The target is the bacterial putative mRNA interferase YoeB.

Target sequence: MNNTIFSLQVIEDLTHWSKSEPRLVKKVFELINDIHKHPFEGLGKPEGLKHQYKGFWSRRITDEHRLIYKPVSEKDILVISVHGHYDQ

Starting nanobody, numbered sequentially along the chain: EVQLVESGGGVVQPGGSLRLSCAASGFTISRNNMYWYRQAAGIERELIAAIALTGLIIYVDSVKGRFTISRDNSENTMYLQMNSLRAEDTGLYYCARNEGSGYFVLGADNLKSWGQGTLVTVSS

The two are predicted to dock like this:
């Protein structure tokens, strides 16, 4: 049984996109499904993050937006951002 | 005290429709992430649909296009409209909540509040 845990900010951004740009929501869930299959490789150019985000990874949604996530167990992932991207 | 009461289950033929209700008391459904689960005999409960407190709606692939989740905040009630029912939809249907602070969880059954369930039987 696989769990995806979303921060409130992520759900607010997805709710907004569901009305304005629903294809971004579709892309996010495509990436989430891929992450559950192979958390560290695959779609969206997976990259491990450093420093205070050690253990977190990114996948590209668009040029502007990244899915920031952390595998927190064998079956569970935590998603903390979909809007914008991390610069260092 | 928190209570969730499901109703609207019954026996229908394949292709038929049912509308389930989840009446909530002791909390406000619009301030909570709400979920529908189902349980067929001999297997674990499975998530079928969720509505986040923000209004985001999620369905599992097996029900997408056939089931519609909604809520009526004035009645403090969540609904599940089930169309084009199939034999594999047979089971006990439960509503559940998770408090809306902090996180939305999709997929787990670690939710704190459950109803008693309403039985849906799809058979010819």
């Amino acid at each position: 049984m696989n769990n995806t845990i979303f921060s409130l900010q992520v759900i607010e951004d997805l709710t907004h996109w569901s009305k304005s740009e629903p294809r971004l929501v579709k892309k996010v869930f495509e990436l989430i499904n891929d992450i559950h299959k192979h958390p560290f490789e695959g779609l969206g150019k997976p990259e491990g993050l450093k420093h205070q985000y050690k253990g977190f990874w990114s996948r590209r949604i668009t040029d502007e937006h990244r899915l920031i996530y952390k595998p927190v167990s064998e079956k569970d992932i935590l998603v903390i951002s979909v809007h914008g991207h991390y610069d260092q | 005290e928190v209570q969730l009461v499901e109703s609207g289950g019954g026996v229908v033929q394949p292709g038929g429709s049912l509308r389930l209700s989840c009446a909530a008391s002791g909390f406000t459904i619009s301030r909570n992430n709400m979920y529908w689960y189902r349980q067929a005999a001999g297997i674990e409960r499975e998530l079928i649909a969720a509505i986040a407190l923000t209004g985001l709606i999620i369905y599992v692939d097996s029900v997408k296009g056939r089931f519609t989740i909604s809520r009526d905040n004035s009645e403090n009630t969540m609904y599940l409209q089930m169309n084009s029912l199939r034999a594999e939809d047979t089971g006990l249907y439960y509503c559940a909540r998770n408090e809306g602070s902090g996180y939305f969880v999709l997929g787990a059954d670690n939710l704190k509040s459950w109803g008693q369930g309403t039985l849906v039987t799809v058979s010819s």

All structures here are computer models, and the effects on binding are predicted from them, not measured.

The first trial gives the binder valine in place of Ile29 in CDR1, with proline in place of Ser101 and glutamate in place of Gly102 in CDR3. The set is predicted to be harmless but no gain, so the starting design remains the reference, the best design so far. Position 29 stays clear of the target, Pro101 grazes target Leu8, and Glu102 keeps glycine's backbone hydrogen bond to that residue.

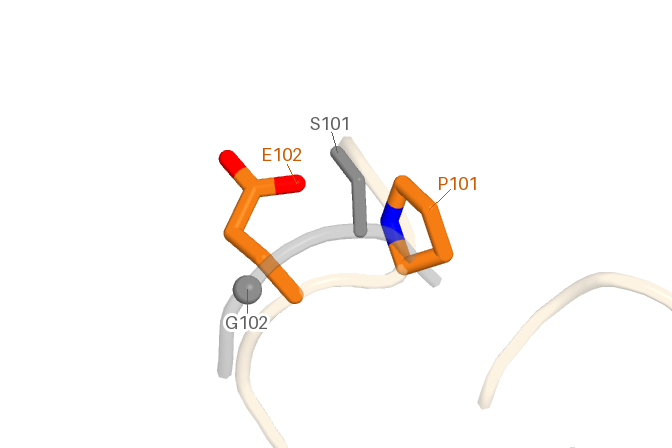
Glutamate in place of Gly102 and proline in place of Ser101, with old side chains gray and new ones orange; target residues, blue in these close-ups, are too distant to appear here. Only one of the repeated predictions is pictured each time, with dashes for its possible hydrogen bonds; the discussion ignores those that don't recur across predictions.

Next, CDR3 takes phenylalanine in place of Gly102 and leucine in place of both Phe104 and Gly107. This is expected to be a far weaker binder. In the reference, Phe104 lies against target Phe6 and Ile11 and pairs its backbone with Phe6. The variant cannot be placed reliably, and the three effects cannot be separated.

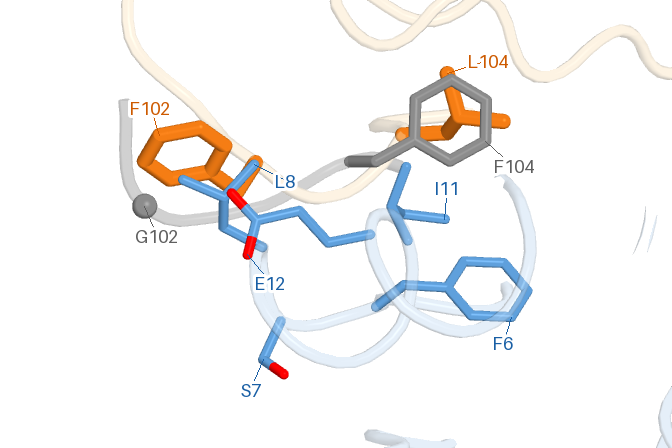
Leucine in place of Phe104 and phenylalanine in place of Gly102, overlaid on the reference pose near target Phe6, Leu8 and Ile11.

Alanine in place of Tyr103 in CDR3 is predicted to be harmless. Tyrosine rests on target Ile5, Ser7 and Leu78, whereas alanine only brushes Ile5 and Phe6, and binder Gly102 loses its bond to target Leu8. Neither the ring nor that bond seems essential, though the reference stays.

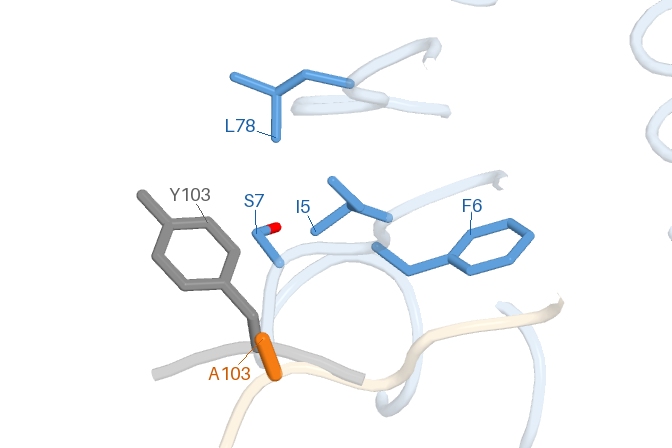
Alanine in place of Tyr103, with target Ile5, Phe6, Ser7 and Leu78.

Methionine in place of Gly107 is predicted to be very harmful. This glycine lightly touches target Asn2 and Asn3, and without it the model finds no dependable binding arrangement. There may be no room for a long side chain, or the loop may need a backbone shape that glycine adopts most easily.

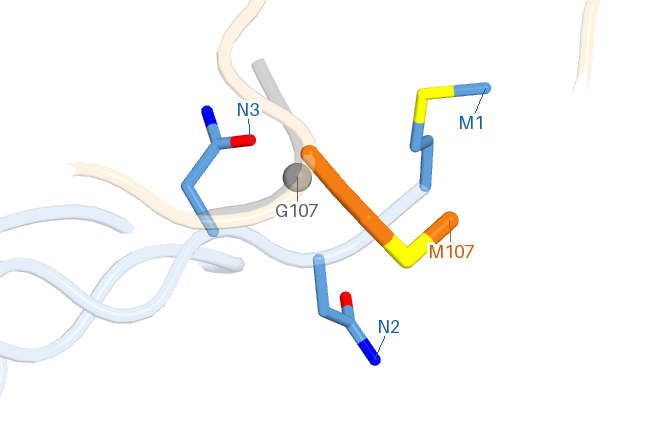
Methionine in place of Gly107, with target Met1, Asn2 and Asn3.

With tryptophan in place of Leu53 in CDR2, proline in place of Gly102 and tryptophan in place of Phe104, the design is expected to bind far more weakly. Leu53 only skims target Leu8 in the reference, and the new contacts are uncertain. The bulky rings could crowd the interface, or proline could distort CDR3.

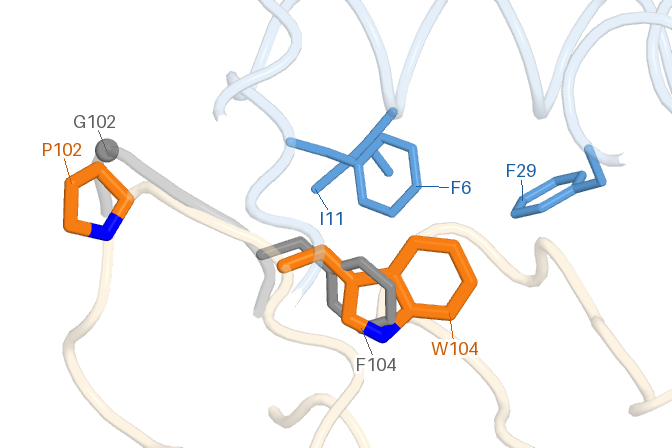
Tryptophan in place of Phe104 and proline in place of Gly102, with target Phe6, Ile11 and Phe29.

Another trial combines leucine in place of Ile58 in CDR2 with asparagine in place of Tyr103 and serine in place of Ala108 in CDR3. The predicted effect is neutral, and the reference stands. Leu58 preserves the hydrophobic contact with target Phe29, and Ser108, like alanine, grazes target Met1 and Asn3. Asn103 retains only target Ile5, and binder Gly102 loses its backbone bond, again at no apparent cost.

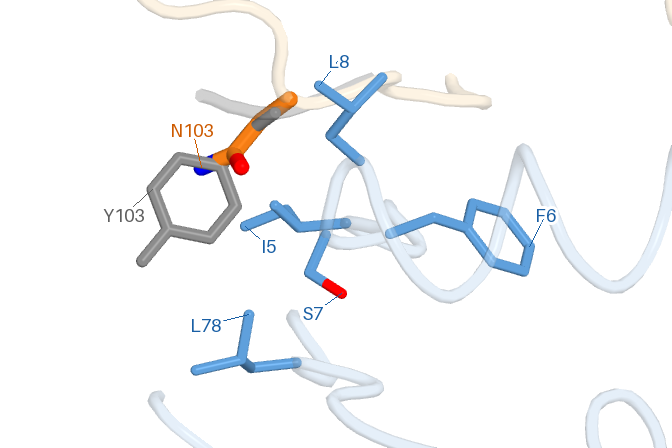
Asparagine in place of Tyr103, with target Ile5, Ser7 and Leu78.

Glutamine in place of Thr54 in CDR2 is predicted to be harmful. Threonine sits against target Ile11 and Thr15 and hydrogen-bonds to the latter, while glutamine keeps only Ile11. Although polar, it is probably too long to make the same bond to this helix.

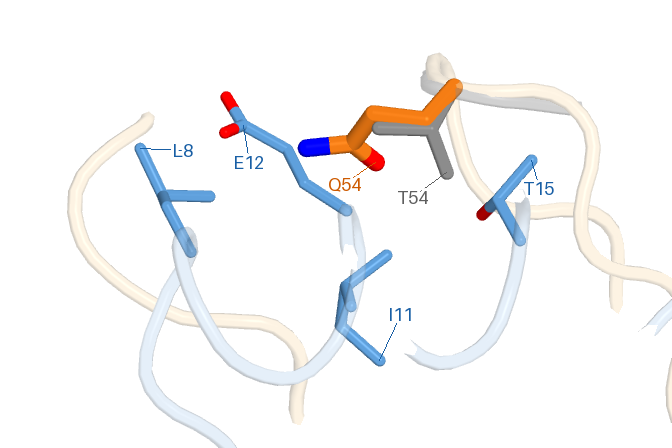
Glutamine in place of Thr54, with target Leu8, Ile11, Glu12 and Thr15.

Glutamine in place of Leu56 in CDR2, leucine in place of Tyr103 and tryptophan in place of Phe104 together give what is expected to be a much weaker binder. No trustworthy complex emerges. Leu56 normally covers target Leu14 and Thr15, so a polar amide may suit that surface poorly, but the larger ring at 104 is also a suspect.

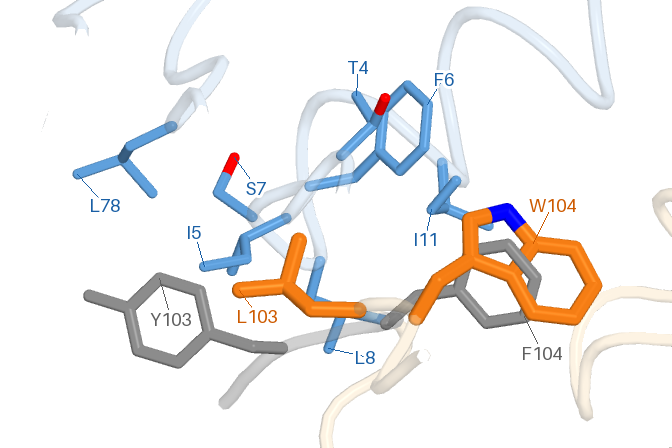
Leucine in place of Tyr103 and tryptophan in place of Phe104, overlaid on the reference pose near target Ile5, Phe6 and Ile11.

Lysine in place of Thr54 is predicted to be severely harmful. The binder no longer settles convincingly on the target. A long, charged chain probably cannot fit where threonine meets target Ile11 and Thr15, even with the target's acidic Glu12 nearby.

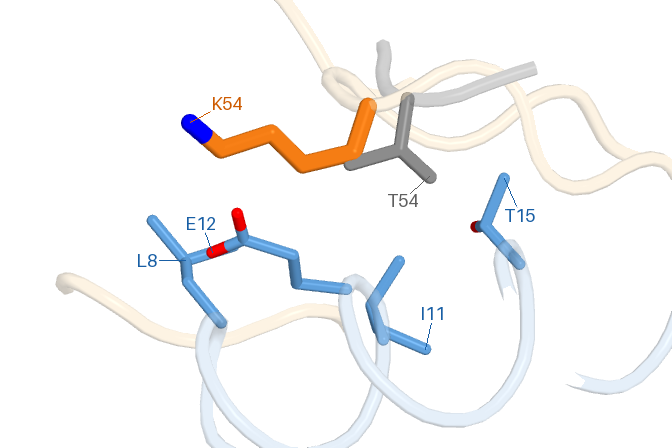
Lysine in place of Thr54, with target Ile11, Glu12 and Thr15.

With aspartate in place of Thr54, a far weaker binder is again expected. Its placement is uncertain too. Aspartate is close to threonine in size, so length cannot be the whole explanation; burying a charge beside target Ile11 and losing threonine's methyl group are plausible costs.

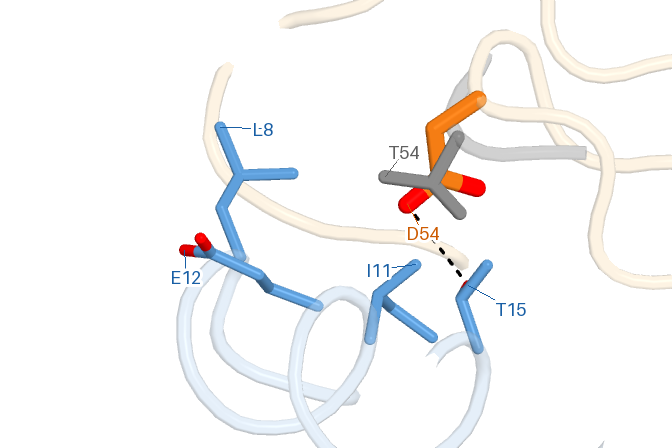
Aspartate in place of Thr54, with target Ile11, Glu12 and Thr15.

Leucine in place of Thr54 comes with two CDR3 substitutions, isoleucine in place of Gly100 and tyrosine in place of Phe104. The combination is predicted to be very harmful. Gly100 has no lasting target contact in the reference, and the variant yields no reliable contacts to compare. Leucine's side chain cannot hydrogen-bond to target Thr15, and tyrosine brings a hydroxyl to a hydrophobic patch, either of which might contribute.

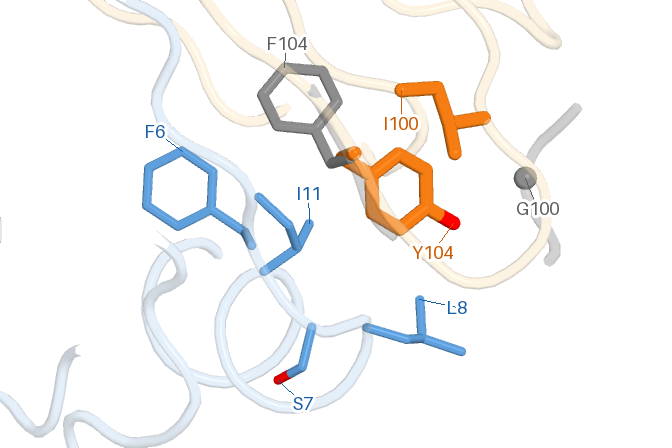
Tyrosine in place of Phe104 and isoleucine in place of Gly100, with target Phe6, Leu8 and Ile11.

Leucine in place of Gly102 is predicted to be harmless, leaving the reference unchanged. The backbone bond to target Leu8 survives, as it does with glutamate, which suggests there is room here for a side chain but little for it to do.

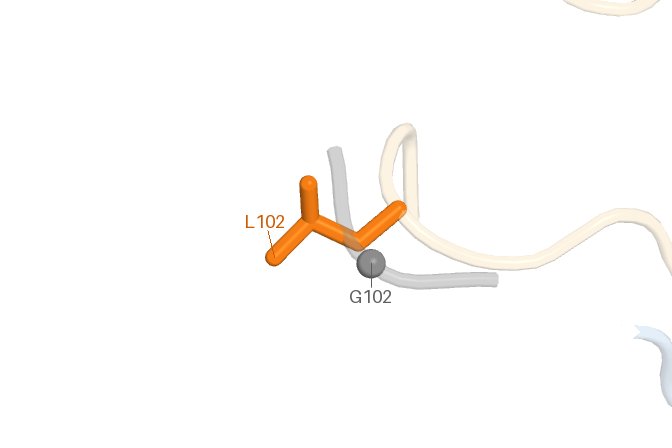
Leucine in place of Gly102, with no target residue near enough to draw.

Tyrosine in place of Asn110 in CDR3 is predicted to be helpful, and this variant becomes the reference. Asparagine has no persistent contact, but tyrosine reaches target Asn3, Ile5 and Asp76 and hydrogen-bonds to Asp76. Its ring offers these strand residues a broad surface, and its hydroxyl suits a carboxylate. Elsewhere, binder Asp109 gains packing and a hydrogen bond with target Asn3, framework Glu44 meets target Met1, and binder Tyr103 leaves target Leu78.

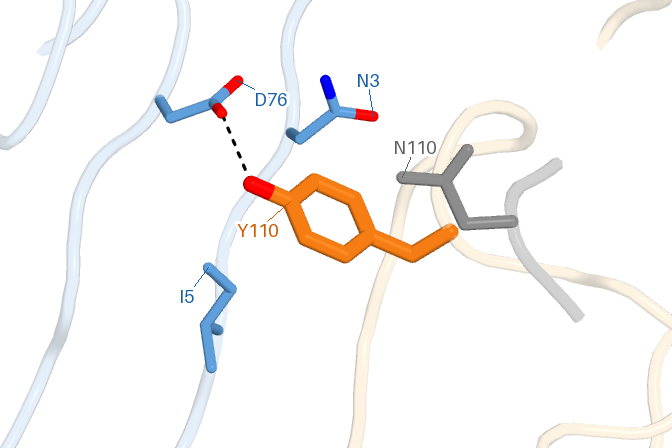
Tyrosine in place of Asn110, with target Asn3, Ile5 and Asp76.

One position earlier, leucine in place of Asp109 is expected to give a weaker binder. Leucine still touches target Asn3, now bonding through its backbone, but binder Tyr110 loses its packing against target Asn3 and Ile5, and Glu44 parts from target Met1. New contacts from binder Tyr103 to target Leu78 and binder Ala108 to target Asn3 apparently do not compensate. Aspartate may help hold Tyr110 in position, and it is retained.

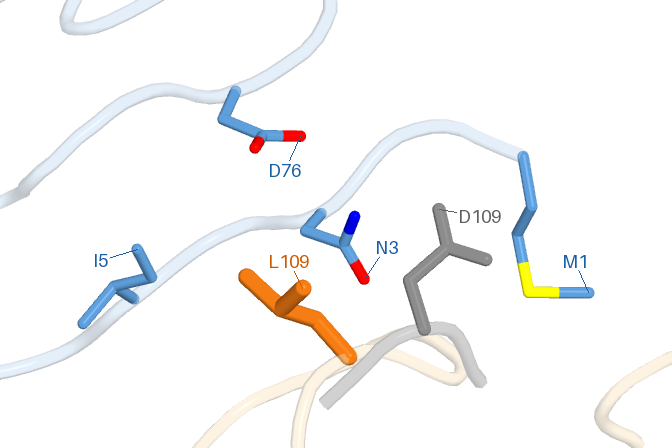
Leucine in place of Asp109, with target Met1, Asn3, Ile5 and Asp76.

Serine in place of Ala52 and threonine in place of Leu56, both in CDR2, join tyrosine in place of Gly102. Together they are predicted to be highly harmful. In the reference, Ala52 just reaches target Ile11 and Leu56 rests on the same helix. More polar residues might weaken that packing, but without a credible model of the complex the cause remains open.

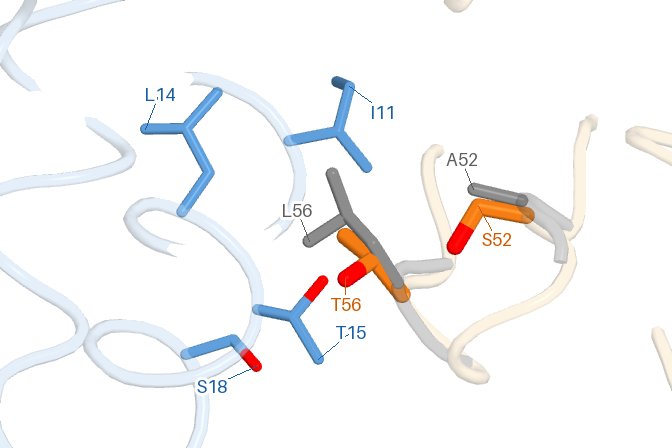
Threonine in place of Leu56 and serine in place of Ala52, overlaid on the reference pose near target Ile11, Leu14, Thr15 and Ser18.

On its own, proline in place of Ser101 is predicted to be neutral and is not carried forward. It adds a glancing contact with target Leu8, while binder Gly102 loses its backbone bond to that residue.

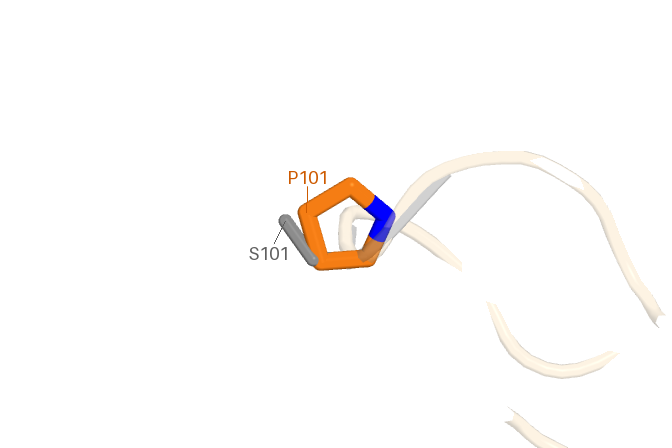
Proline in place of Ser101, with no target residue near enough to draw.

CDR1 now takes valine in place of Ile29 and histidine in place of Asn33, while CDR3 takes asparagine in place of Gly100. The result is expected to be a stronger binder and becomes the reference. His33 newly brushes target Leu8, the other two positions still have no stable contact, and the binder loses both the Gly102 bond and Tyr103's contact with target Ser7. These contacts do not explain the gain, and no single substitution can be credited.

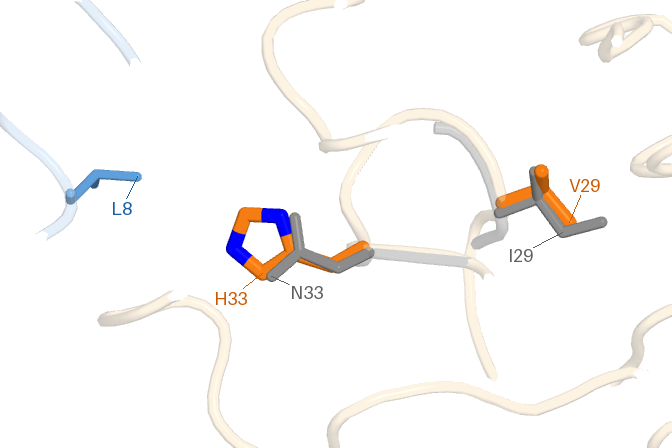
Histidine in place of Asn33 and valine in place of Ile29, with target Leu8.

Serine in place of Phe104 is predicted to be very harmful. Serine keeps the backbone bond to target Phe6 and still touches target Ile11, but the packing against Phe6 disappears. Backbone pairing thus appears insufficient without the contact between the aromatic rings.

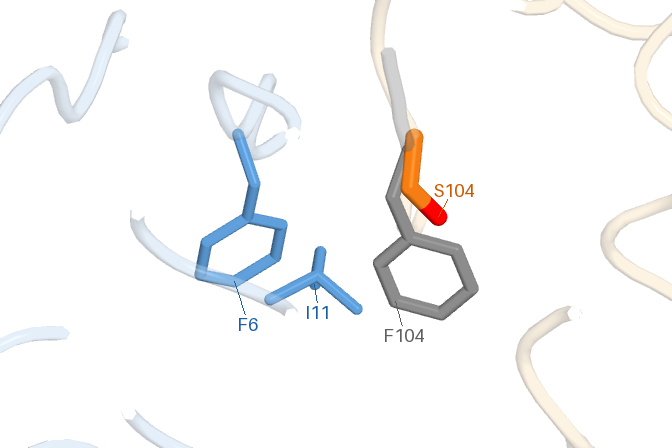
Serine in place of Phe104, with target Phe6 and Ile11.

The best design overall carries Val29, His33, Asn100 and Tyr110. It is expected to be a far stronger binder than the start, and its interface is modelled with confidence.

Final sequence: EVQLVESGGGVVQPGGSLRLSCAASGFTVSRNHMYWYRQAAGIERELIAAIALTGLIIYVDSVKGRFTISRDNSENTMYLQMNSLRAEDTGLYYCARNENSGYFVLGADYLKSWGQGTLVTVSS

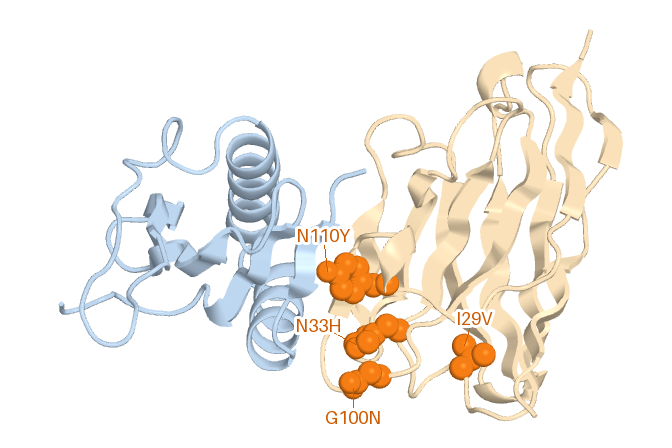
The whole final complex, with the target pale blue, the binder pale orange and the side chains that differ from the start as orange spheres.

The predictions favor a binder whose CDR3 pairs with the target's N-terminal strand, through backbone bonds from Phe104 to target Phe6 and from Leu106 to target Thr4, while those side chains cover target Phe6, Ile11 and Phe29. Phenylalanine is preferred at 104: serine is very costly, and leucine, tyrosine and tryptophan appear only in combinations that fare much worse. Further along, the favored residues are glycine at 107, aspartate at 109 to bond with target Asn3, and tyrosine at 110 to reach target Ile5 and Asp76.

Against the target's helices, the predictions favor a small, uncharged hydrogen-bonding residue, threonine, at binder position 54, alongside hydrophobic side chains at 56 and 58, though those two are varied only in combinations. Binder positions 101 to 103 tolerate several substitutions without benefit, and Val29, His33 and Asn100 are supported only as a set. The changes to avoid are length or charge at 54, a small polar residue at 104, bulk at 107 and a hydrophobic replacement such as leucine at 109.